Antibody variants against an ICEBs1 Xre-family regulator

The starting design is an antibody Fv that sits on two helices and their connecting loop in the target, the Xre-family transcriptional regulator of the ICEBs1 mobile element from Brochothrix thermosphacta. Every structure and change in binding described here is computed, not measured.

Target sequence: MQLSFGKKLKRLRQNKEISQKELGKILNTTQSSIGRYEKDQGVPDLDTLRLIADYFKVSIDSLIDRDTSKDNSNELRETIEESIKELEDEETLLFMKNGEIDEETTRLLKVAIKNGVKVVNELKKKD

Starting design: VH: QVQLVQSGAEVKKPGSSVKVSCKASGGTFTDYFIHWVRQAPGQGLEWIGRIEPQDGDTNYNQKFKGRATITADKSTSTAYMELSSLRSEDTAVYYCARAQFDDESNSIYWGQGTLVTVSS VL: QIQLTQSPSSLSASVGDRVTITCSASSSSSNFYWYQQKPGKAPKAWIYYVSTLASGVPSRFSGSGSGTDYTLTISSLQPEDFATYYCQQNYGILETFGGGTKVEIK

Structure prediction before any mutation:
């Protein structure tokens, strides 16, 4: 499952066990701004996004969930995210909600979803 | 000086619930995380979960999902852990711990512990 | 579920001995800590982030490791080092403790 930017930021911060106030100091911004970013109620500027990526040693693409497909992938991604939320009560997804998502499981789920999107797109293109 | 003071010992019957409090002093309550850890007699440490008092966000050990509830009251600088459907295996000393990490220091402080005894 | 396998479960050593305690993790994370606990007391943070000694911890203590294998070493055991030592790892937002190592003085 792809987390929102705000959720990704919160998870990264909480993993280091630093406060929103401390992260604000690190990123040269306010606690209030960090709070808004983590709730998906604001978008950091490019300079702040670079600082986030550098501090947590992650790629910018991974933070912003960059779509590499030019087709209907954004629409399909939203549909997939809605489907995952509907499955939150499924036993398979309870593990993902109760703790950090296993990196291998996340990778396999992403591969499966990406391949499904490719198949749908190919079928639509051949019409 | 950072201090965590926990509520007193409790004796409970199987099937009931217990709620342990942890009052923090020193520092800013919203600048750190509160963890709950238990230790059964003669056993090691077992993590129950944590809360971030800033917004009440919690994470739990899957073993305790559905039975443990961790909350915080910012106005009193107090965290709580409630464990329901108690069994004899839940007899333990329950600790709260404060974790705060920043560029200048790292700190983890523990409360004195609260003995919870579950017996029929 | 994160697993930490701590060994030995107990050991006896003489004052002045070098003591090594190991902890093997099922996952890799540098958010790795050691705690000292004496009987009847709450644990105390001892080593942060693999190797950073907590305030007041004597320099005879050291921590090392990477990946899945971590150690706590006491270079010259002293009588006050009699305690149980626990490793702990954070993997994301999940935390787990090792089973503990009881250090006894001969």
């Amino acid at each position: 499952m792809q987390l929102s930017f705000g959720k990704k930021l919160k998870r990264l911060r909480q993993n280091k066990e630093i406060s929103q106030k401390e992260l604000g100091k690190i990123l040269n911004t306010t606690q209030s701004s960090i709070g808004r970013y983590e709730k998906d109620q604001g978008v950091p500027d490019l300079d702040t996004l670079r600082l986030i990526a550098d501090y947590f040693k992650v790629s910018i693409d991974s933070l912003i969930d960059r779509d590499t497909s030019k087709d209907n992938s954004n629409e399909l991604r939203e549909t997939i995210e809605e489907s995952i939320k509907e499955l939150e009560d499924e036993e398979t997804l309870l593990f993902m909600k109760n703790g950090e998502i296993d990196e291998e499981t996340t990778r396999l789920l992403k591969v499966a979803i990406k391949n499904g999107v490719k198949v749908v797109n190919e079928l639509k293109k051949k019409d | 000086q950072v201090q965590l003071v926990q509520s007193g010992a409790e004796v409970k019957k199987p099937g009931s619930s217990v709620k342990v409090s942890c009052k923090a002093s020193g520092g800013t309550f919203t600048d750190y995380f509160i963890h709950w850890v238990r230790q059964a007699p003669g056993q090691g440490l077992e993590w129950i979960g944590r809360i971030e008092p800033q917004d009440g966000d919690t994470n739990y050990n899957q073993k305790f999902k559905g039975r443990a509830t961790i909350t915080a009251d910012k106005s009193t600088s107090t965290a709580y852990m409630e464990l329901s459907s108690l069994r004899s295996e839940d007899t333990a000393v329950y600790y709260c711990a404060r974790a705060q990490f920043d560029d200048e220091s790292n700190s983890i402080y523990w409360g004195q512990g609260t003995l919870v005894t579950v017996s029929s | 579920q994160i697993q930490l396998t701590q060994s030995p479960s107990s050991l006896s050593a003489s004052v002045g001995d070098r003591v090594t305690i190991t902890c093997s993790a099922s996952s890799s994370s540098s958010n790795f800590y050691w705690y000292q606990q004496k009987p009847g007391k709450a644990p105390k943070a001892w080593i942060y982030y693999v190797s950073t000694l907590a305030s007041g911890v004597p320099s005879r203590f050291s921590g090392s490791g990477s990946g899945t294998d971590y150690t706590l070493t006491i270079s010259s055991l002293q009588p006050e080092d009699f305690a149980t030592y626990y490793c702990q790892q954070n993997y994301g937002i999940l935390e787990t403790f090792g089973g503990g190592t009881k250090v006894e003085i001969k």

Antibody residues carry H: or L: for the heavy or light chain, and unprefixed residues belong to the target. Numbering runs sequentially along each chain.

In CDR-H2, H:Asp55 and H:Asp57 form salt bridges with Lys10, and H:Glu52 forms one with Arg13. H:Phe33 and H:Arg50 both reach Gln14 and Glu17, while H:His35 hydrogen-bonds to Glu17. CDR-H3 runs past Glu17 and Glu22. From the light chain, L:Asn31 hydrogen-bonds to Asn15 and L:Glu95 lies near Glu17. Each mutant is built on and compared with the current lead, initially this design.

What does H:D57Q/L:Y49E do?

Prediction: The mutant scores far below the starting design. H:Asp57 pairs with Lys10 and hydrogen-bonds to Gln14, whereas L:Tyr49 only grazes Lys16. Glutamine lacks the charge for that salt bridge, a plausible cost, but the mutant cannot be placed reliably and either swap could be responsible.

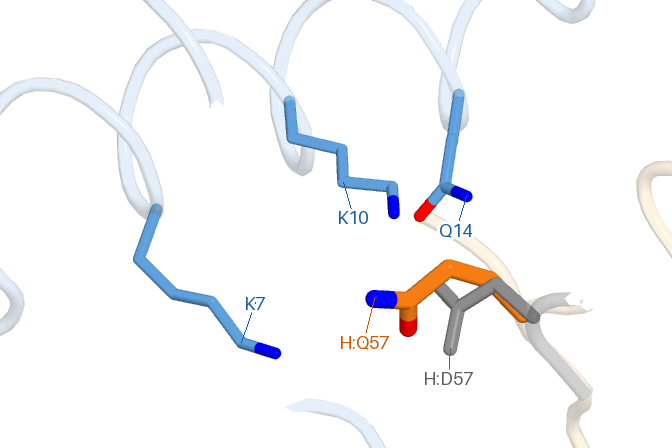
H:D57Q overlaid on the earlier pose, with the old side chain gray, the new one orange, and target Lys7, Lys10 and Gln14 blue. Here and below, any dashes link polar atoms that lie close in one sampled model; the text counts only contacts that most of the models share.

How does H:D57L/L:N90R fare?

Prediction: Predicted affinity decreases sharply. Leucine can make neither of H:Asp57's polar contacts, and arginine puts a long charged chain where L:Asn90 just brushes Glu17. No dependable structure emerges, and the two effects cannot be separated.

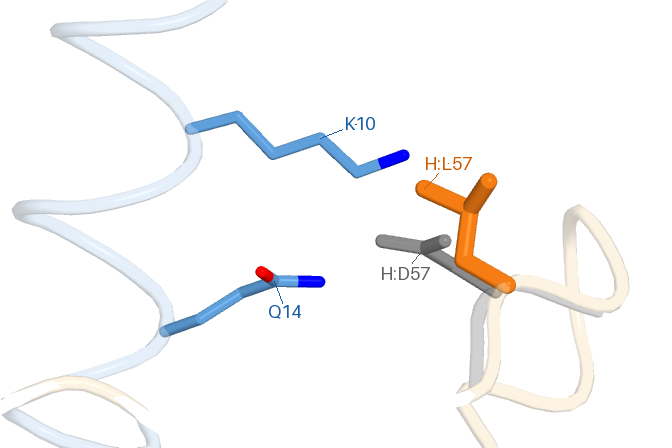
H:D57L overlaid on the earlier pose, beside Lys10 and Gln14.

What happens with H:D31H in CDR-H1?

Prediction: The modelled interface deteriorates greatly. H:Asp31 has only glancing contact with Ser19 and Lys21, and the mutant's placement is uncertain, so the contacts do not explain a loss this large. Longer-range attraction between the aspartate and Lys21 may contribute.

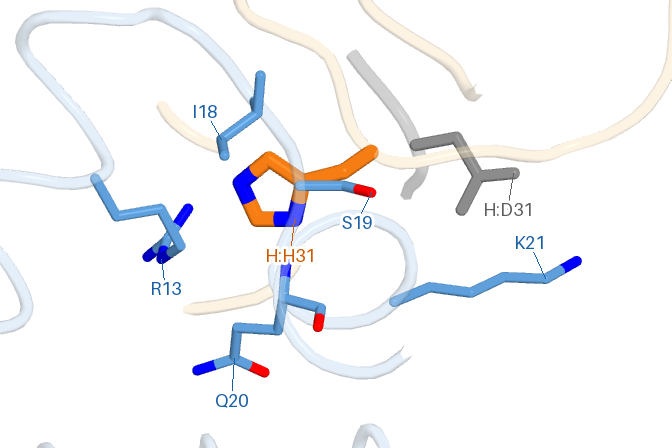
H:D31H overlaid on the earlier pose, near Ser19, Gln20 and Lys21.

What is the effect of H:F101N/L:Y91D?

Prediction: The mutant scores about level with the current lead and is not kept. H:Phe101 rests against Glu17. Asparagine retains that contact and adds hydrogen bonds to the backbones of Lys16 and Glu17, while light-chain position 91 skims Asn15 with either side chain. However, the antibody shifts and H:Arg50 loses its hold on Gln14 and Glu17, so gains and losses may cancel.

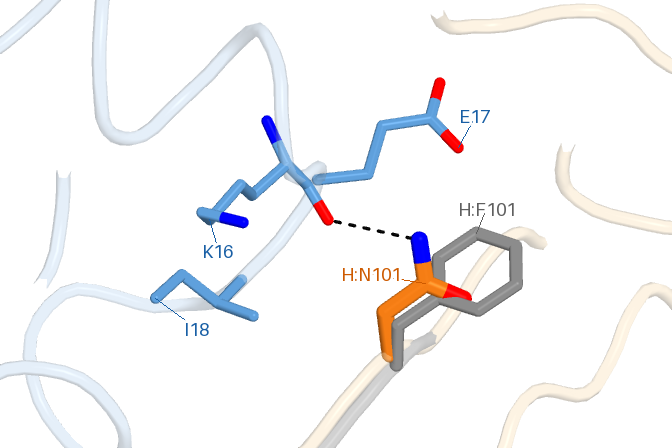
H:F101N with Lys16, Glu17 and Ile18.

What does adding a hydroxyl through H:F33Y do?

Prediction: Predicted affinity decreases. The H:Phe33 ring lies against Gln14 and Glu17. A hydroxyl might crowd that spot or be buried without a partner, though there is no trustworthy model of the tyrosine complex to check.

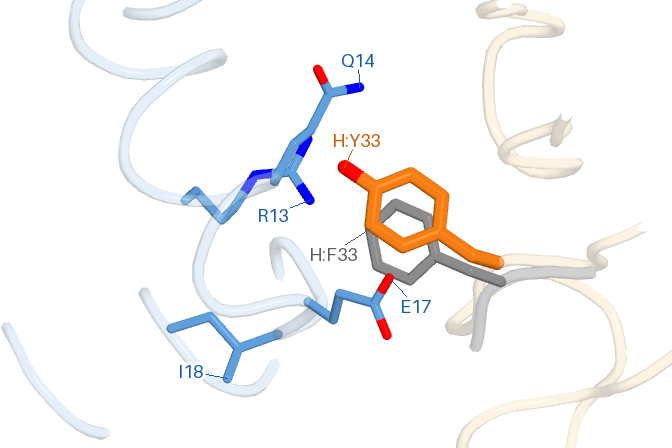
H:F33Y overlaid on the earlier pose, among Arg13, Gln14, Glu17 and Ile18.

How does H:R50L compare?

Prediction: It scores far below the current lead. H:Arg50 lies along Gln14, hydrogen-bonds to its backbone and forms a salt bridge with Glu17. Leucine is shorter and nonpolar, and the mutant finds no convincing position. Since H:F101N/L:Y91D sheds the same contacts at no net cost, their loss may be only part of the explanation.

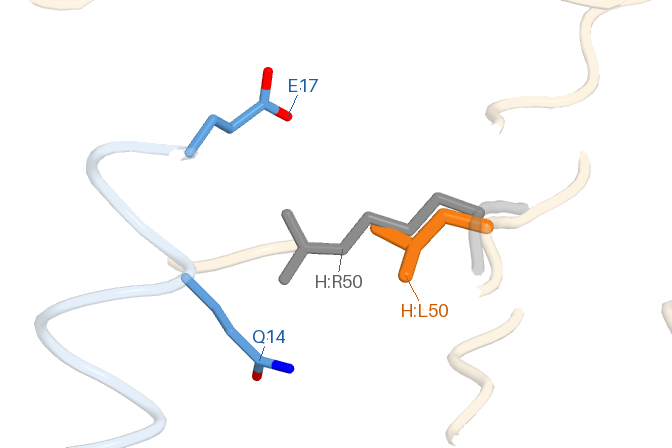
H:R50L overlaid on the earlier pose, facing Gln14 and Glu17.

What comes of the two serines in H:F33S/H:D57S?

Prediction: There is a large decrease in predicted affinity. One swap removes the ring that covers Gln14 and Glu17, and the other removes the charge that meets Lys10. Serine probably replaces neither well, but the binding geometry is unresolved and each swap's share is unknown.

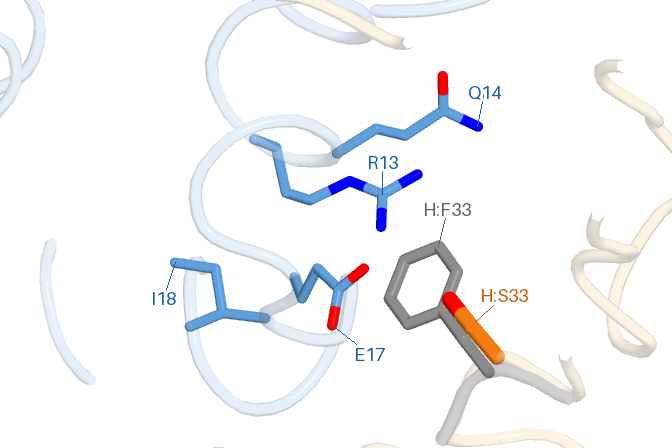
H:F33S overlaid on the earlier pose, with Arg13, Gln14, Glu17 and Ile18.

Where does H:D57T/H:N59V rank?

Prediction: This mutant scores below the current lead. Threonine cannot reproduce H:Asp57's salt bridge to Lys10, and valine replaces an asparagine at the fringe of Gln14. The new contacts are uncertain. Every mutant lacking H:Asp57 loses ground, which suggests the acid matters, although each carries a second swap.

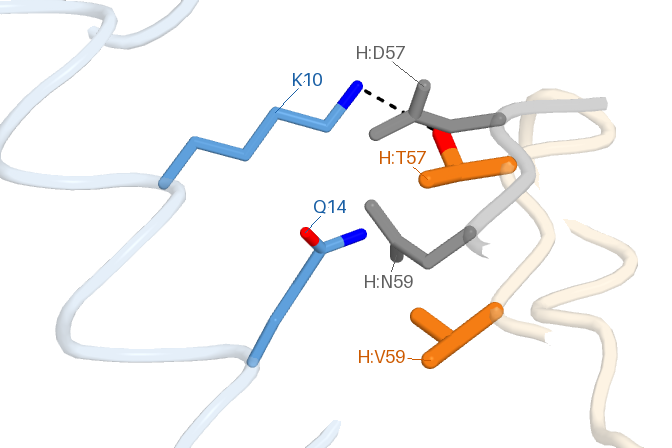
H:D57T/H:N59V beside Lys10 and Gln14.

What if an acid becomes an amide, as in H:E52Q?

Prediction: The modelled interface deteriorates severely. H:Glu52 forms a salt bridge with Arg13 and a hydrogen bond with Gln14, and with glutamine there is no well-defined complex. Glutamine has nearly the same shape and can still hydrogen-bond, so the negative charge is probably what counts.

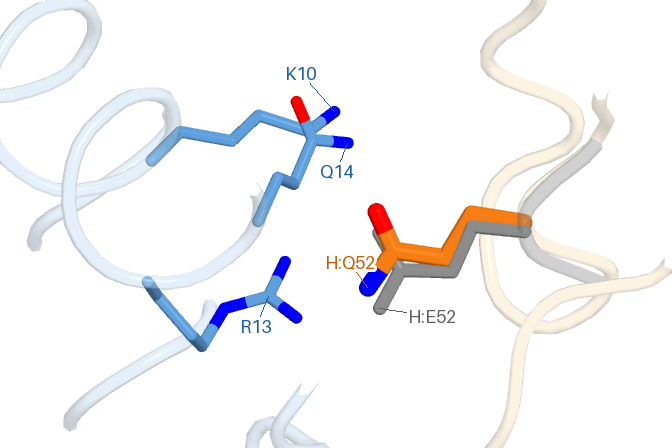
H:E52Q overlaid on the earlier pose, near Lys10, Arg13 and Gln14.

What does the charge reversal H:D103R do?

Prediction: Predicted affinity increases, and this mutant becomes the current lead. H:Asp103 hydrogen-bonds to Glu22 through its backbone but holds a negative charge close to that acid. Arginine keeps the bond, removes the like-charge pairing and reaches Ile26. The antibody also shifts, giving H:Asp31 a salt bridge with Lys21 and bringing H:Phe33 against Ile18. Reduced repulsion and added packing probably both help.

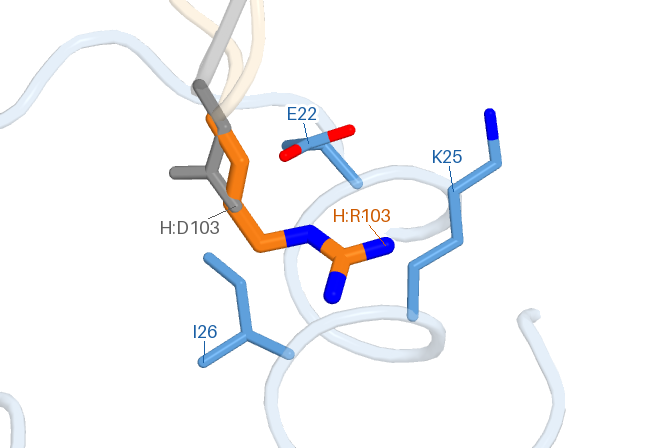
H:D103R with Glu22, Lys25 and Ile26.

How does L:G92D in CDR-L3 fare?

Prediction: The modelled interface improves, so the swap joins H:D103R in the current lead. L:Gly92 offers a backbone hydrogen bond to Asn15, whereas aspartate forms a salt bridge with Arg11, the likely source of the gain. The backbone of L:Ile93 now bonds to Asn15. Elsewhere, H:Arg50 gains a hydrogen bond to Gln14 and loses its salt bridge with Glu17.

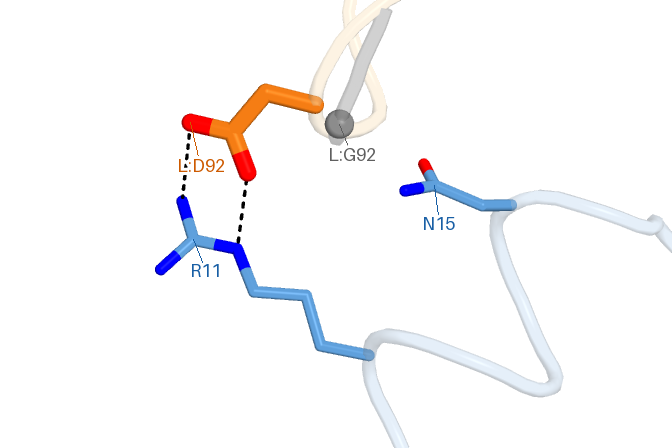
L:G92D beside Arg11 and Asn15, with the previous antibody overlaid on the new pose.

What follows from H:D102T/L:I93L?

Prediction: The mutant scores above the current lead, and both swaps are carried forward. Like H:Asp102, threonine rests on Glu22, but it brings no negative charge. L:Leu93 keeps isoleucine's contacts with Arg11 and Asn15, including the backbone hydrogen bond, and also touches Gln14, where H:Arg50 gives up its packing. The neutral side chain, leucine's different branching or both could account for the gain.

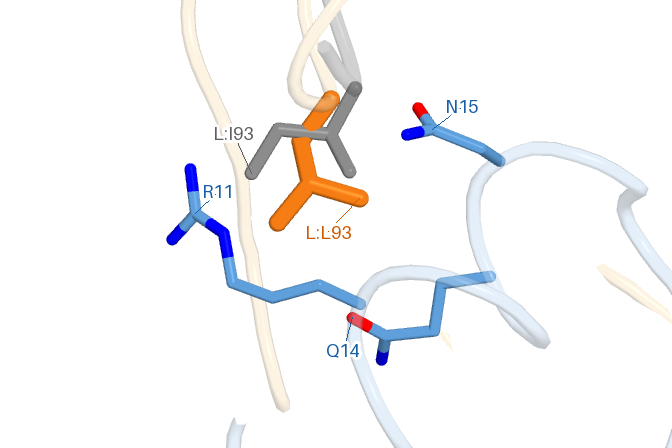
L:I93L with Arg11, Gln14 and Asn15.

How does H:F101V/L:N31D compare?

Prediction: Predicted affinity is essentially unchanged, and the current lead stays. Valine preserves H:Phe101's contact with Glu17, adds a backbone-to-backbone hydrogen bond there and touches Ile18. L:Asn31 leans on Lys16 in the current lead, and aspartate adds a salt bridge to it and a hydrogen bond to Asn15. The contacts do not explain the lack of gain, though stripping water from charged groups can offset their pairing.

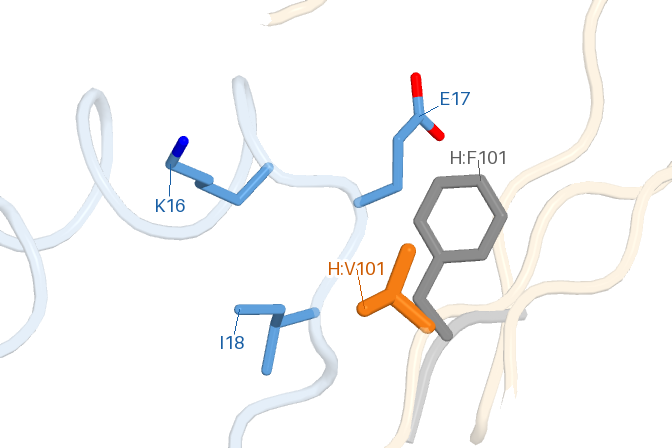
H:F101V next to Lys16, Glu17 and Ile18.

What does a positive charge from H:F33K do?

Prediction: Predicted affinity decreases steeply, and the swap is dropped. H:Phe33 lies against Gln14, Glu17 and Ile18. Lysine still touches the first two, adding a hydrogen bond to the Gln14 backbone and a salt bridge with Glu17, but it misses Ile18, and L:Leu93 loses its packing against Asn15. These polar bonds apparently cannot make up for a rigid, hydrophobic ring.

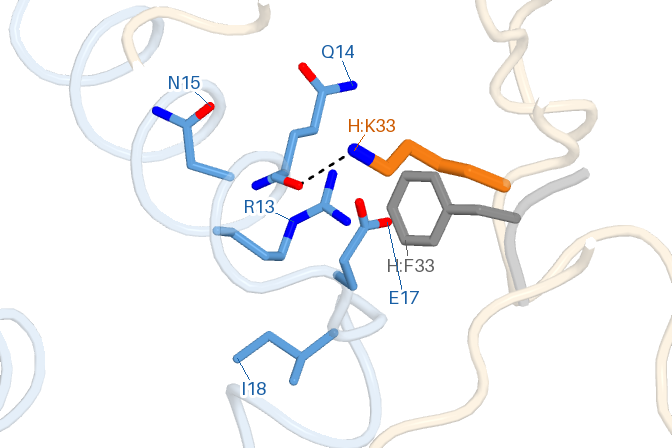
H:F33K among Arg13, Gln14, Asn15, Glu17 and Ile18.

What happens with L:S30D in CDR-L1?

Prediction: The mutant ties, roughly, with the current lead and is not adopted. L:Ser30 has no lasting contact with the target, while aspartate reaches Lys57 for a salt bridge. This peripheral pair is probably exposed to water and worth little.

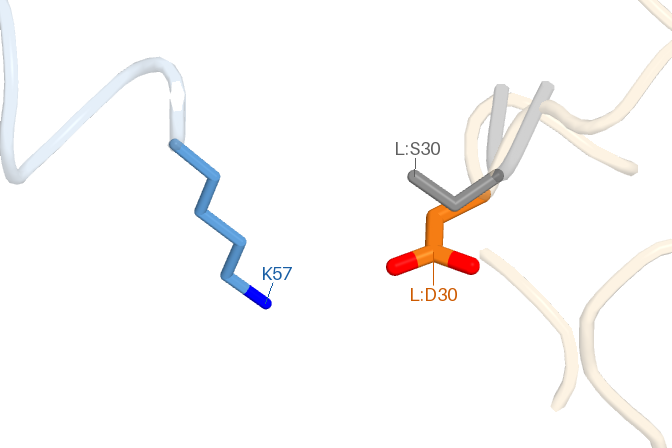
L:S30D with Lys57.

The best design overall is H:D102T/H:D103R/L:G92D/L:I93L. Its predicted affinity is far above that of the starting design, and its interface is modelled with moderate confidence.

Final design: VH: QVQLVQSGAEVKKPGSSVKVSCKASGGTFTDYFIHWVRQAPGQGLEWIGRIEPQDGDTNYNQKFKGRATITADKSTSTAYMELSSLRSEDTAVYYCARAQFTRESNSIYWGQGTLVTVSS VL: QIQLTQSPSSLSASVGDRVTITCSASSSSSNFYWYQQKPGKAPKAWIYYVSTLASGVPSRFSGSGSGTDYTLTISSLQPEDFATYYCQQNYDLLETFGGGTKVEIK

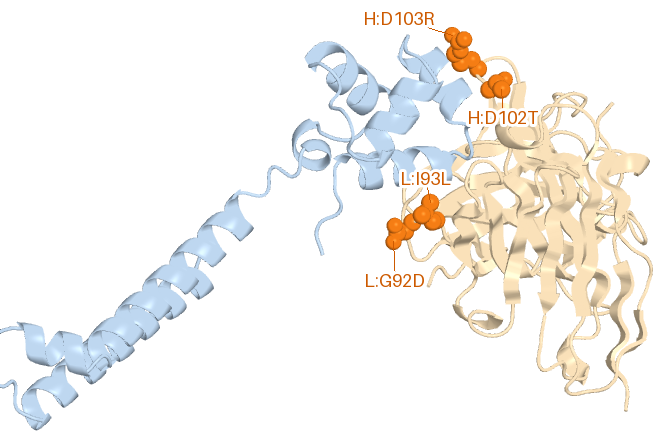
The whole final complex, with the target pale blue, the antibody pale orange and the side chains that differ from the start as orange spheres.

What does this target want from a binder?

The predictions favor acids facing the basic side of the helix that carries Lys10, Arg11 and Arg13. H:Asp55 and H:Asp57 meet Lys10, L:Asp92 meets Arg11, and H:Glu52 meets Arg13, with the last two pairings supported by single swaps. At the centre, they favor phenylalanine at H:33 against Gln14, Glu17 and Ile18, while H:His35 and L:Asn90 hydrogen-bond to Glu17. They also favor keeping H:Arg50 and H:Asp31, although neither is prominent in the final interface.

Near Glu22 and Ile26, the predictions prefer arginine to aspartate at H:103. Neutral threonine at H:102 and leucine at L:93, which covers Arg11, Gln14 and Asn15, are favored as a pair.

The models argue against neutralizing the CDR-H2 acids, putting a more polar side chain at H:33, or leaving an acid at H:103 beside Glu22. Extra contacts alone are a poor guide, since the mutants that add them at H:101, L:30 and L:31 leave predicted affinity about where it is.